The target is the S1 RNA-binding domain-containing transcription accessory protein from Lactobacillales.

Target sequence: MNIGFETLKDIINALIQPGRDMRDSMSGPLLRKDVLSMEDLQAGMEIKGTVRNVLDFGAFVDIGVKQDGLVHISKLSPKFVKKPNDIVSVGEIVTVWIEQVDLQKGRISLTMIDPGESK

Starting nanobody, numbered sequentially: QVQLQESGGGLVQAGGSLKLSCTASGLTVSDSDMGWFRQIARKKREFVASINGPRGYINYLDSVKGRFIISRDDAKNTLYLQMNSLKPEDTAVYYCAARRASPWYDPGDATIYWGQGTQVTVSS

The two are predicted to dock like this:
């Protein structure tokens, strides 16, 4: 099913919620490179997150900041994924890595494929 | 408009080899999730092999590991499946499949594009 731009905007607006404070689950403050907001995110960071929505193009994952991140269907698994629901379900806790952060558009790209893994 | 054109199927004796090709237009093979599926009549298409994204993650169905080799040629925008040590149970219509890989949402990202298929028949 194709989702139109106006429908996608409505879905994204409904997903924007205050995230959990990630500081409580992190190591000590002097050694922390962990996240309080989108500006703290760096590519390659490993984060546990909760799947909030599963759509035909991917999954939105709550990583503890205000914006959920997108795991695109191509990033759910190194295998050829037909449907995101074959890999993840709403409410599931998953490991993700930050791929890109677009502060201007307020969006976060995630992968469930370990960037350090050999192919 | 994405198009996938398979070729290389045919009739071969058990133990023989065939090389399938899939030439793509309207999408870039090296930037996409690419795969081969096969179908025996009236059954669901079965995954055979894939090579995914720019990093080229390769996966095989367990029963074809060691016999089949998936590859791609970026200059020709073509996906290949070298099939060796063929068995009668490998008889099927083989389909090329593609999906664009992207870090962000674009229209059509969920679409799997399919070729029309090429018949592989392995006689005993």
């Amino acid at each position: 099913m194709n989702i139109g731009f106006e429908t996608l905007k409505d879905i994204i607006n409904a997903l924007i919620q205050p995230g959990r404070d990630m500081r409580d689950s992190m190591s000590g403050p002097l050694l922390r490179k962990d996240v309080l907001s989108m500006e703290d995110l760096q590519a390659g960071m490993e984060i546990k997150g909760t799947v909030r929505n599963v759509l035909d193009f991917g999954a939105f994952v709550d990583i503890g900041v205000k914006q959920d991140g997108l795991v695109h269907i191509s990033k759910l698994s190194p295998k050829f994924v037909k449907k995101p629901n074959d890999i993840v379900s709403v409410g599931e806790i998953v490991t993700v890595w930050i791929e890109q952060v677009d502060l201007q558009k307020g969006r976060i790209s995630l992968t469930m494929i370990d960037p350090g893994e050999s192919k | 408009q994405v198009q996938l054109q398979e070729s290389g199927g045919g009739l071969v004796q058990a133990g023989g080899s065939l090389k399938l090709s899939c030439t793509a237009s309207g999408l870039t093979v090296s930037d996409s999730d690419m795969g081969w599926f096969r179908q025996i009549a009236r059954k669901k298409r079965e995954f055979v092999a894939s090579i995914n994204g720019p990093r080229g993650y390769i996966n095989y169905l367990d029963s074809v590991k060691g016999r089949f080799i998936i590859s791609r040629d970026d200059a020709k925008n073509t996906l290949y499946l070298q099939m060796n040590s063929l068995k009668p149970e490998d008889t099927a219509v083989y389909y090329c499949a593609a999906r664009r890989a992207s870090p962000w949402y674009d229209p059509g990202d969920a679409t799997i594009y399919w070729g029309q298929g090429t018949q592989v028949t392995v006689s005993s």

All structures and binding effects here are computed, not measured, and could be mistaken.

## Design 1

Modeling suggests that, upon substitutions G35T, A110S and I112M, the binder loses much of its affinity. Originally, CDR1 Gly35 grazes target Phe80, while in CDR3 Ala110 rests against target Asp56 and Phe57, and Ile112 against Phe80 and Lys82. The variant cannot be placed reliably, though crowding around Phe80 is plausible. The starting sequence remains the working design.

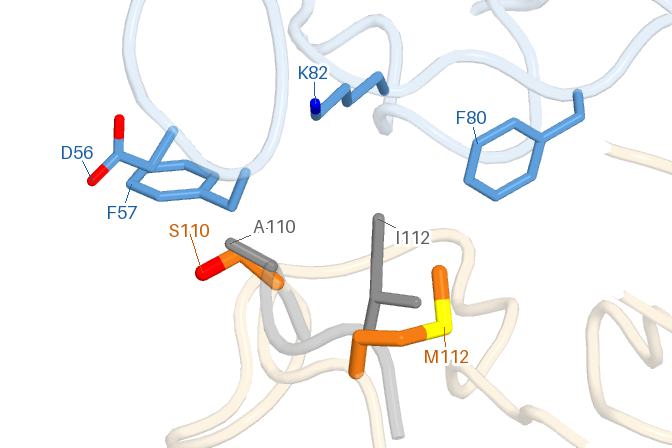
A110S and I112M near target Asp56, Phe57, Phe80 and Lys82, with old side chains gray, new ones orange and target residues blue. The close-ups each come from a single predicted structure, whose polar contacts are dashed; a bond that most other predictions lack is treated as absent in the text.

## Design 2

The sequence containing D33E and N52L is predicted to bind more loosely. CDR1 Asp33 lies against target Phe80, and CDR2 Asn52 hydrogen-bonds to the backbone of target Pro78 and Lys79. Glutamate adds length and leucine cannot make those side-chain bonds, but without a dependable model the cause is uncertain. Neither is kept.

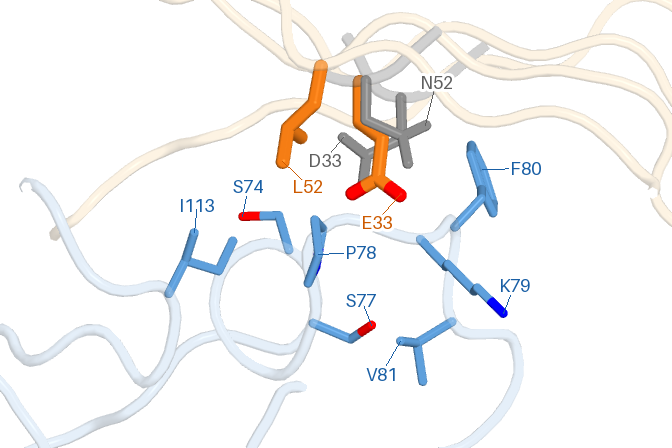
N52L and D33E near target Pro78, Lys79 and Phe80.

## Design 3

With N52Y and N59R installed, the binder is expected to prove far inferior. Both CDR2 asparagines hydrogen-bond to the backbone of target Pro78. No clear binding mode emerges, perhaps because the replacements are too large to sit so near that backbone. Both asparagines stay.

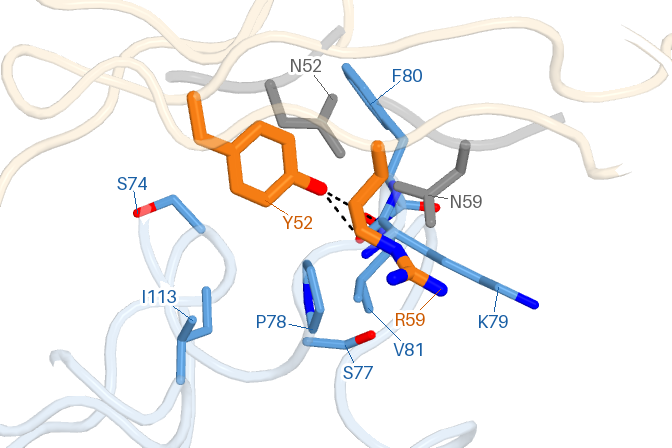
N52Y and N59R near target Pro78, Lys79 and Phe80.

## Design 4

With D33N and A110S in place, the binder roughly matches the working design in predicted affinity. Asn33 keeps aspartate's contact with target Phe80 and adds a hydrogen bond to the Ser74 backbone. Ser110, like alanine, touches target Asp56 and Phe57. However, binder Asp109 loses its hydrogen bond to target His72, possibly offsetting the new one. The working design is unchanged.

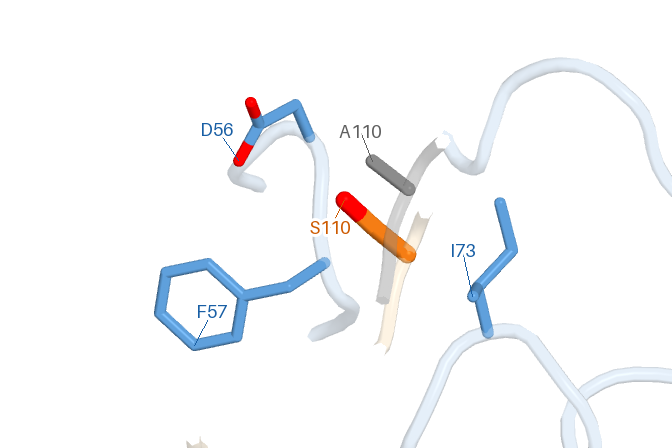
A110S near target Asp56, Phe57 and Ile73.

## Design 5

If the binder undergoes S50N, R99K and R100D, its complex is predicted to form much less readily. CDR2 Ser50 touches target Phe80. In CDR3, Arg99 lies against target Ile73 and Phe80 and hydrogen-bonds to the Val81 backbone, while Arg100 only brushes His72. Lysine may not reproduce arginine's broad, flat contact, but the variant's placement is too uncertain to tell. All three are dropped.

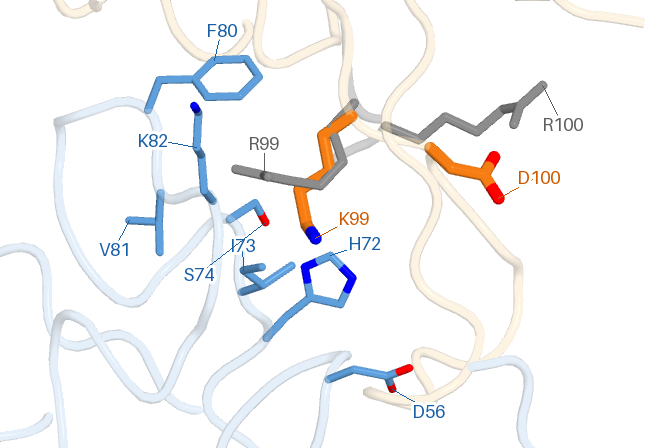
R99K and R100D, overlaid on the earlier design's pose, near target His72, Ile73, Phe80 and Val81.

## Design 6

Modeling suggests that G56N and R100H cost the binder affinity. CDR2 Gly56 and CDR3 Arg100 scarcely reach target Lys119 and His72, respectively, and the variant has no trustworthy pose. The contacts do not explain the loss, and neither substitution is retained.

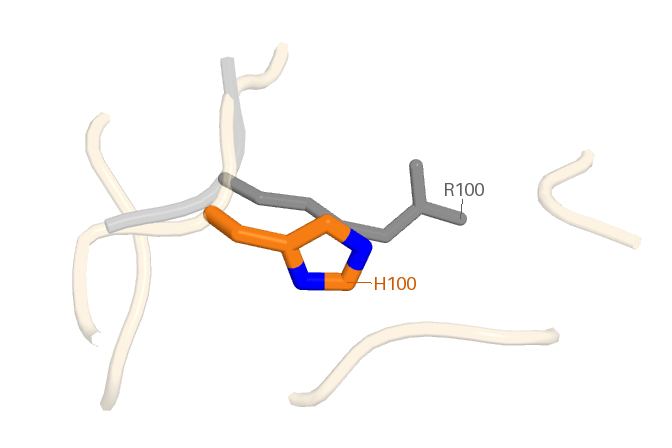
R100H, with no target residue close enough to draw.

## Design 7

The sequence containing S50T and P107V is predicted to bind far more loosely. Threonine adds a methyl group where Ser50 meets target Phe80. CDR3 Pro107 has no lasting target contact, but proline restricts the backbone and may shape the loop. With no reliable model, either could be responsible, and both are discarded.

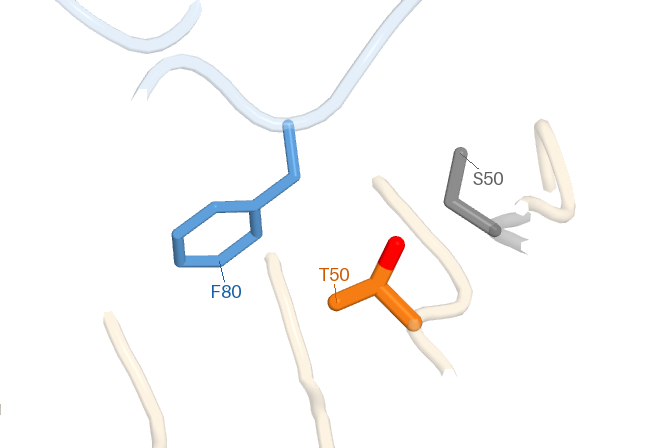
S50T beside target Phe80.

## Design 8

With N52T and W104Q installed, the binder is expected to prove superior. Thr52 keeps the hydrogen bond to target Pro78, gives up the one to Lys79, and brings its methyl-bearing side chain against Phe80. In CDR3, Trp104 had covered target Gln100, Asp102, Arg107, Ile108 and Ser109, whereas Gln104 just skims Gln100.

Nearby, binder Ser102 and Pro103 lose backbone hydrogen bonds to target His72 and Ser109, and binder Tyr105 leaves target Phe57. In CDR2, Arg55 settles against target Pro115. The largely polar patch may suit tryptophan poorly despite its broad coverage, although the two substitutions cannot be judged separately. This becomes the working design.

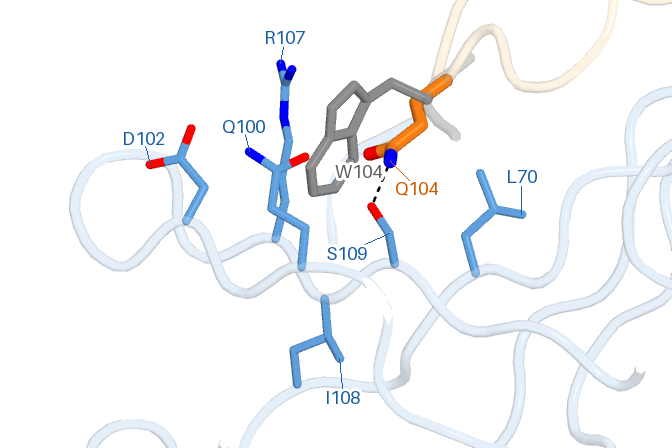
W104Q near target Gln100, Asp102, Arg107, Ile108 and Ser109.

## Design 9

With D33N and P54R in place, the binder is predicted to outperform the working design. Asn33 again stays against target Phe80 and bonds to the Ser74 backbone. Its amide can donate a hydrogen bond, which charged aspartate cannot. CDR2 position 54 makes no sustained contact as proline or arginine. Since D33N with A110S brought no predicted gain, Asn33 cannot take sole credit. Both substitutions carry forward.

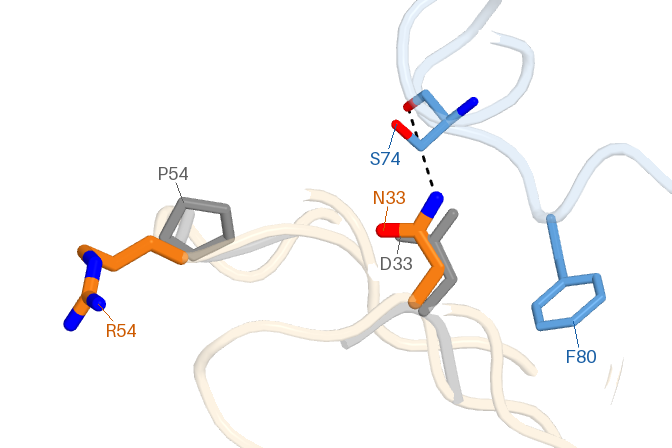
D33N and P54R, with target Ser74 and Phe80.

## Design 10

If the binder undergoes R55H and Y57T, its complex is expected to form far less readily. Arg55 hydrogen-bonds to the backbone of target Pro115 and Glu117, and through its own backbone to Lys119; histidine merely touches Ser118. Tyr57 spans target Pro78, Ile113 and Lys119, while threonine reaches only Pro78. These shorter CDR2 residues seem to release the target's C-terminal tail, despite a new backbone bond from binder Ala101 to target Lys75. Neither is adopted.

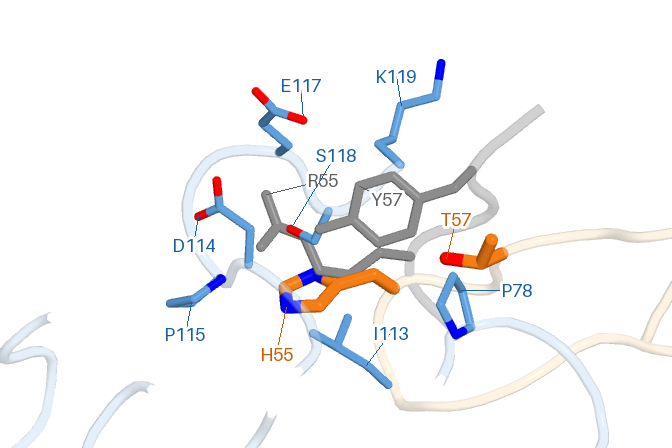
R55H and Y57T near target Pro78, Ile113, Pro115, Glu117, Ser118 and Lys119.

## Design 11

Modeling suggests that, upon A98Y and R99Y, the binder loses affinity. In CDR3, Ala98 grazes target Phe80, while Arg99 contacts Ile73 and bonds to the Val81 backbone. The variant docks differently: Tyr98 has no persistent partner, and Tyr99 meets target Leu36, Asp40 and Met45. Two rings may not fit the original site. The working design stands.

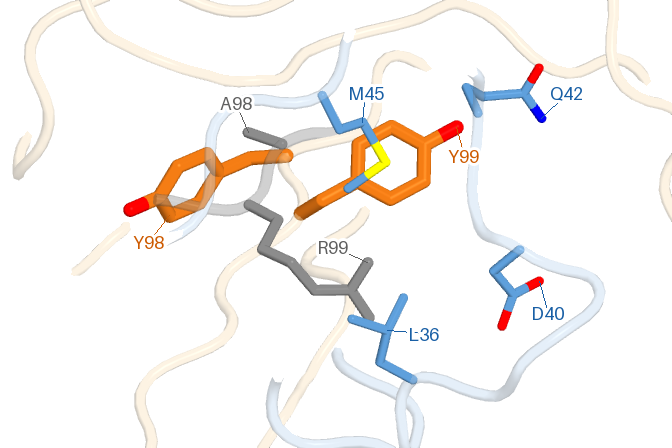
R99Y and A98Y near target Leu36, Asp40 and Met45, with the old binder overlaid on the new pose.

## Design 12

The sequence containing S50Y, A101L and D109T is predicted to bind much more loosely. Ser50 adjoins target Phe80, CDR3 Ala101 lightly touches target Ser74 and Lys75, and the Asp109 backbone bonds to target His72. Enlarging two small residues could cause clashes, though no convincing pose is available to check. None is kept.

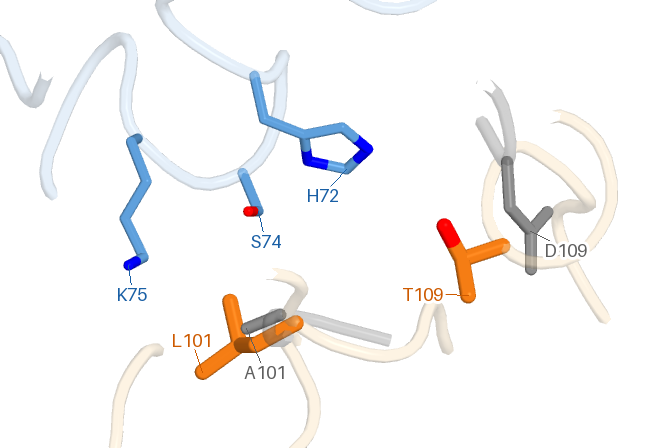
A101L and D109T, overlaid on the earlier design's pose, near target His72, Ser74 and Lys75.

## Design 13

With S30R, T52I and Y105S installed, the binder is expected to prove superior. Ile52 trades threonine's hydrogen bond to target Pro78 for nonpolar contact across Pro78, Lys79 and Phe80, which may suit this ring-rich loop. Binder Tyr57 gains a bond to the target Asp114 backbone, and the binder Ser102 backbone gains one to target Ser74. CDR1 position 30 and CDR3 position 105 have no regular contacts before or after, but could act indirectly. All three enter the working design.

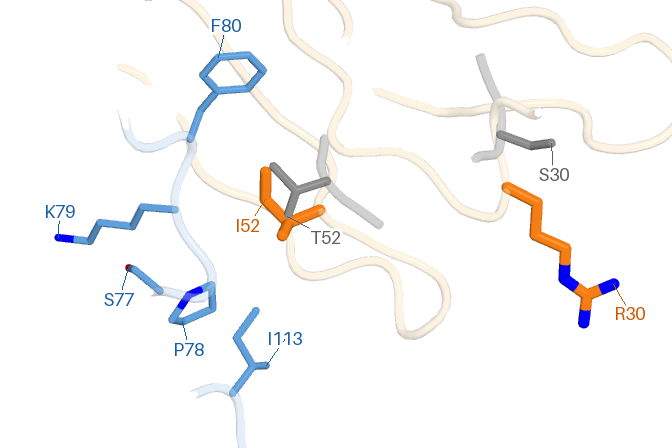
T52I and S30R, with target Pro78, Lys79 and Phe80.

## Design 14

With N33T, S102G and P103F in place, the binder is predicted to fall far short of the working design. Asn33 and the Ser102 backbone both hydrogen-bond to target Ser74, and Pro103 rests on target His72. Threonine lacks the amide, and introducing glycine while removing proline could loosen CDR3. The variant's pose is unresolved, leaving these as guesses. All are rejected.

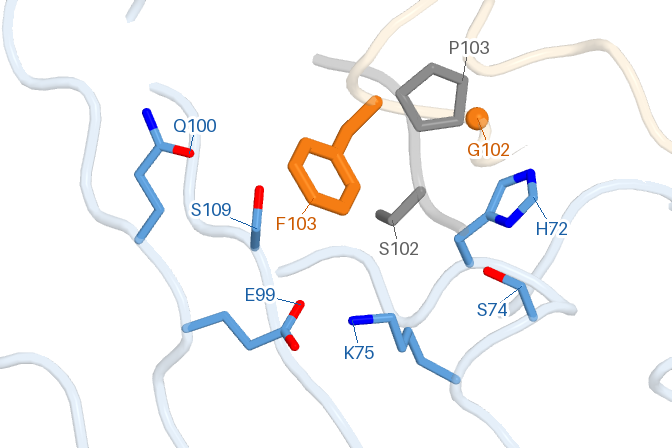
S102G and P103F near target His72, Ser74 and Lys75.

## Design 15

If the binder undergoes S50T, S102Y and P107Y, its complex is predicted to form less readily. Thr50 still touches target Phe80. Tyr102 keeps serine's backbone bond to target Ser74, adds one to Lys75, and contacts His72 and Ser109. Tyr107 lies against target Phe60, Leu70 and Arg107, where proline made only glancing contact. Binder Ser105 gains a bond to target His72, while binder Gln104 loses its bond to target Gln100. The mostly richer contacts do not explain the result, and the working design stays.

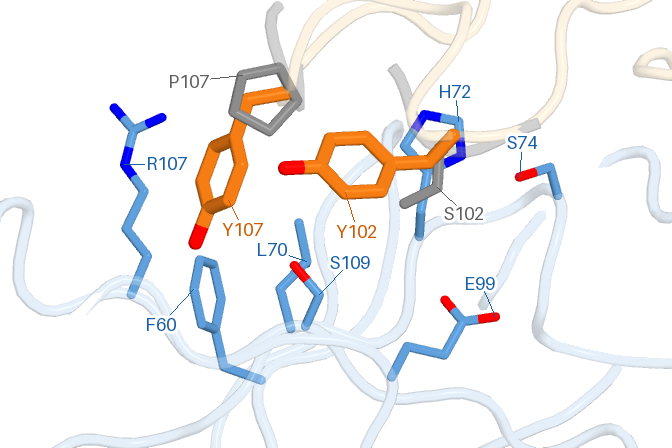
S102Y and P107Y near target Phe60, Leu70, His72, Ser74, Arg107 and Ser109.

## Design 16

Modeling suggests that, upon I52L and Q104W, the binder loses a great deal of affinity. Leu52 touches the same target residues as isoleucine: Pro78, Lys79 and Phe80. Trp104 replaces glutamine's hydrogen bond to target Gln100 with its former broad contact over Gln100, Asp102 and Arg107 through Ser109. Burying polar groups under the ring may be costly, or leucine's different branching may fit poorly. Neither is carried forward.

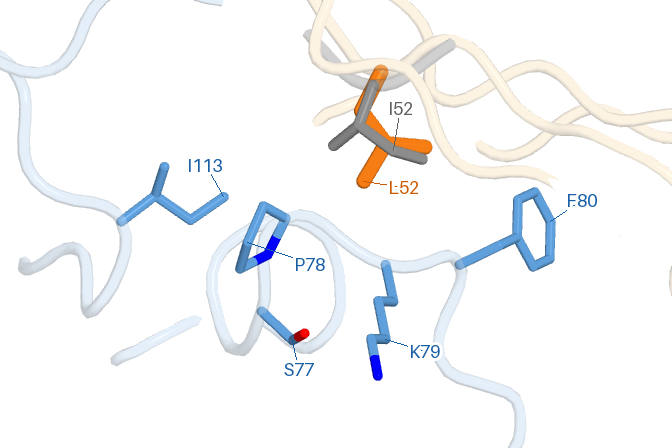
I52L near target Pro78, Lys79 and Phe80.

## What the predictions favor

Design 13 is the best overall, combining S30R, D33N, N52I, P54R, W104Q and Y105S. Its predicted binding is far stronger than the starting nanobody's, with moderate confidence in the modeled interface.

Final sequence: QVQLQESGGGLVQAGGSLKLSCTASGLTVRDSNMGWFRQIARKKREFVASIIGRRGYINYLDSVKGRFIISRDDAKNTLYLQMNSLKPEDTAVYYCAARRASPQSDPGDATIYWGQGTQVTVSS

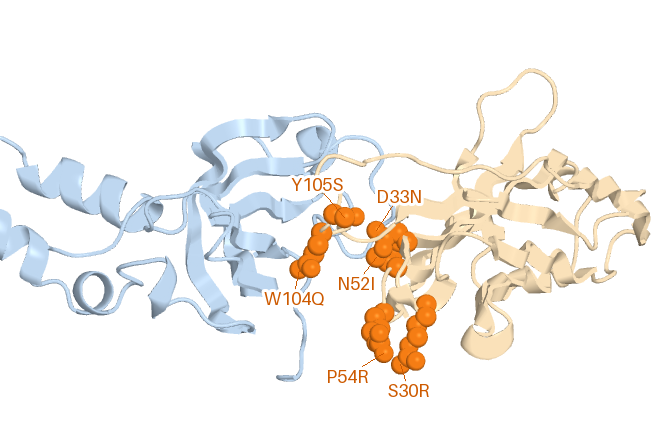
The final complex, with the target pale blue, the binder pale orange and side chains that differ from the start as orange spheres.

Substitutions were always tested together, so single-position preferences are inferences. The predictions favor surrounding target Phe80 with binder Asn33, framework Phe37, small Ser50, Ile52 and Ile112. At binder position 52, the beta-branched threonine and isoleucine appear in improved designs, whereas leucine and tyrosine do not.

Around this center, the models favor hydrogen-bond donors that reach the target's backbone: Asn33 to Ser74, Asn59 to Pro78, Arg99 to Val81, and the long Arg55 and Tyr57 to Pro115 and Asp114. In CDR3, they favor compact Ser102 and Pro103 beside target Ser74 and His72, and polar Gln104 facing target Gln100.

They discourage enlarging binder Ser50, shortening Arg55 and Tyr57 together, replacing Arg99 or Pro107, and adding aromatic bulk to CDR3, even where it touches more of the target.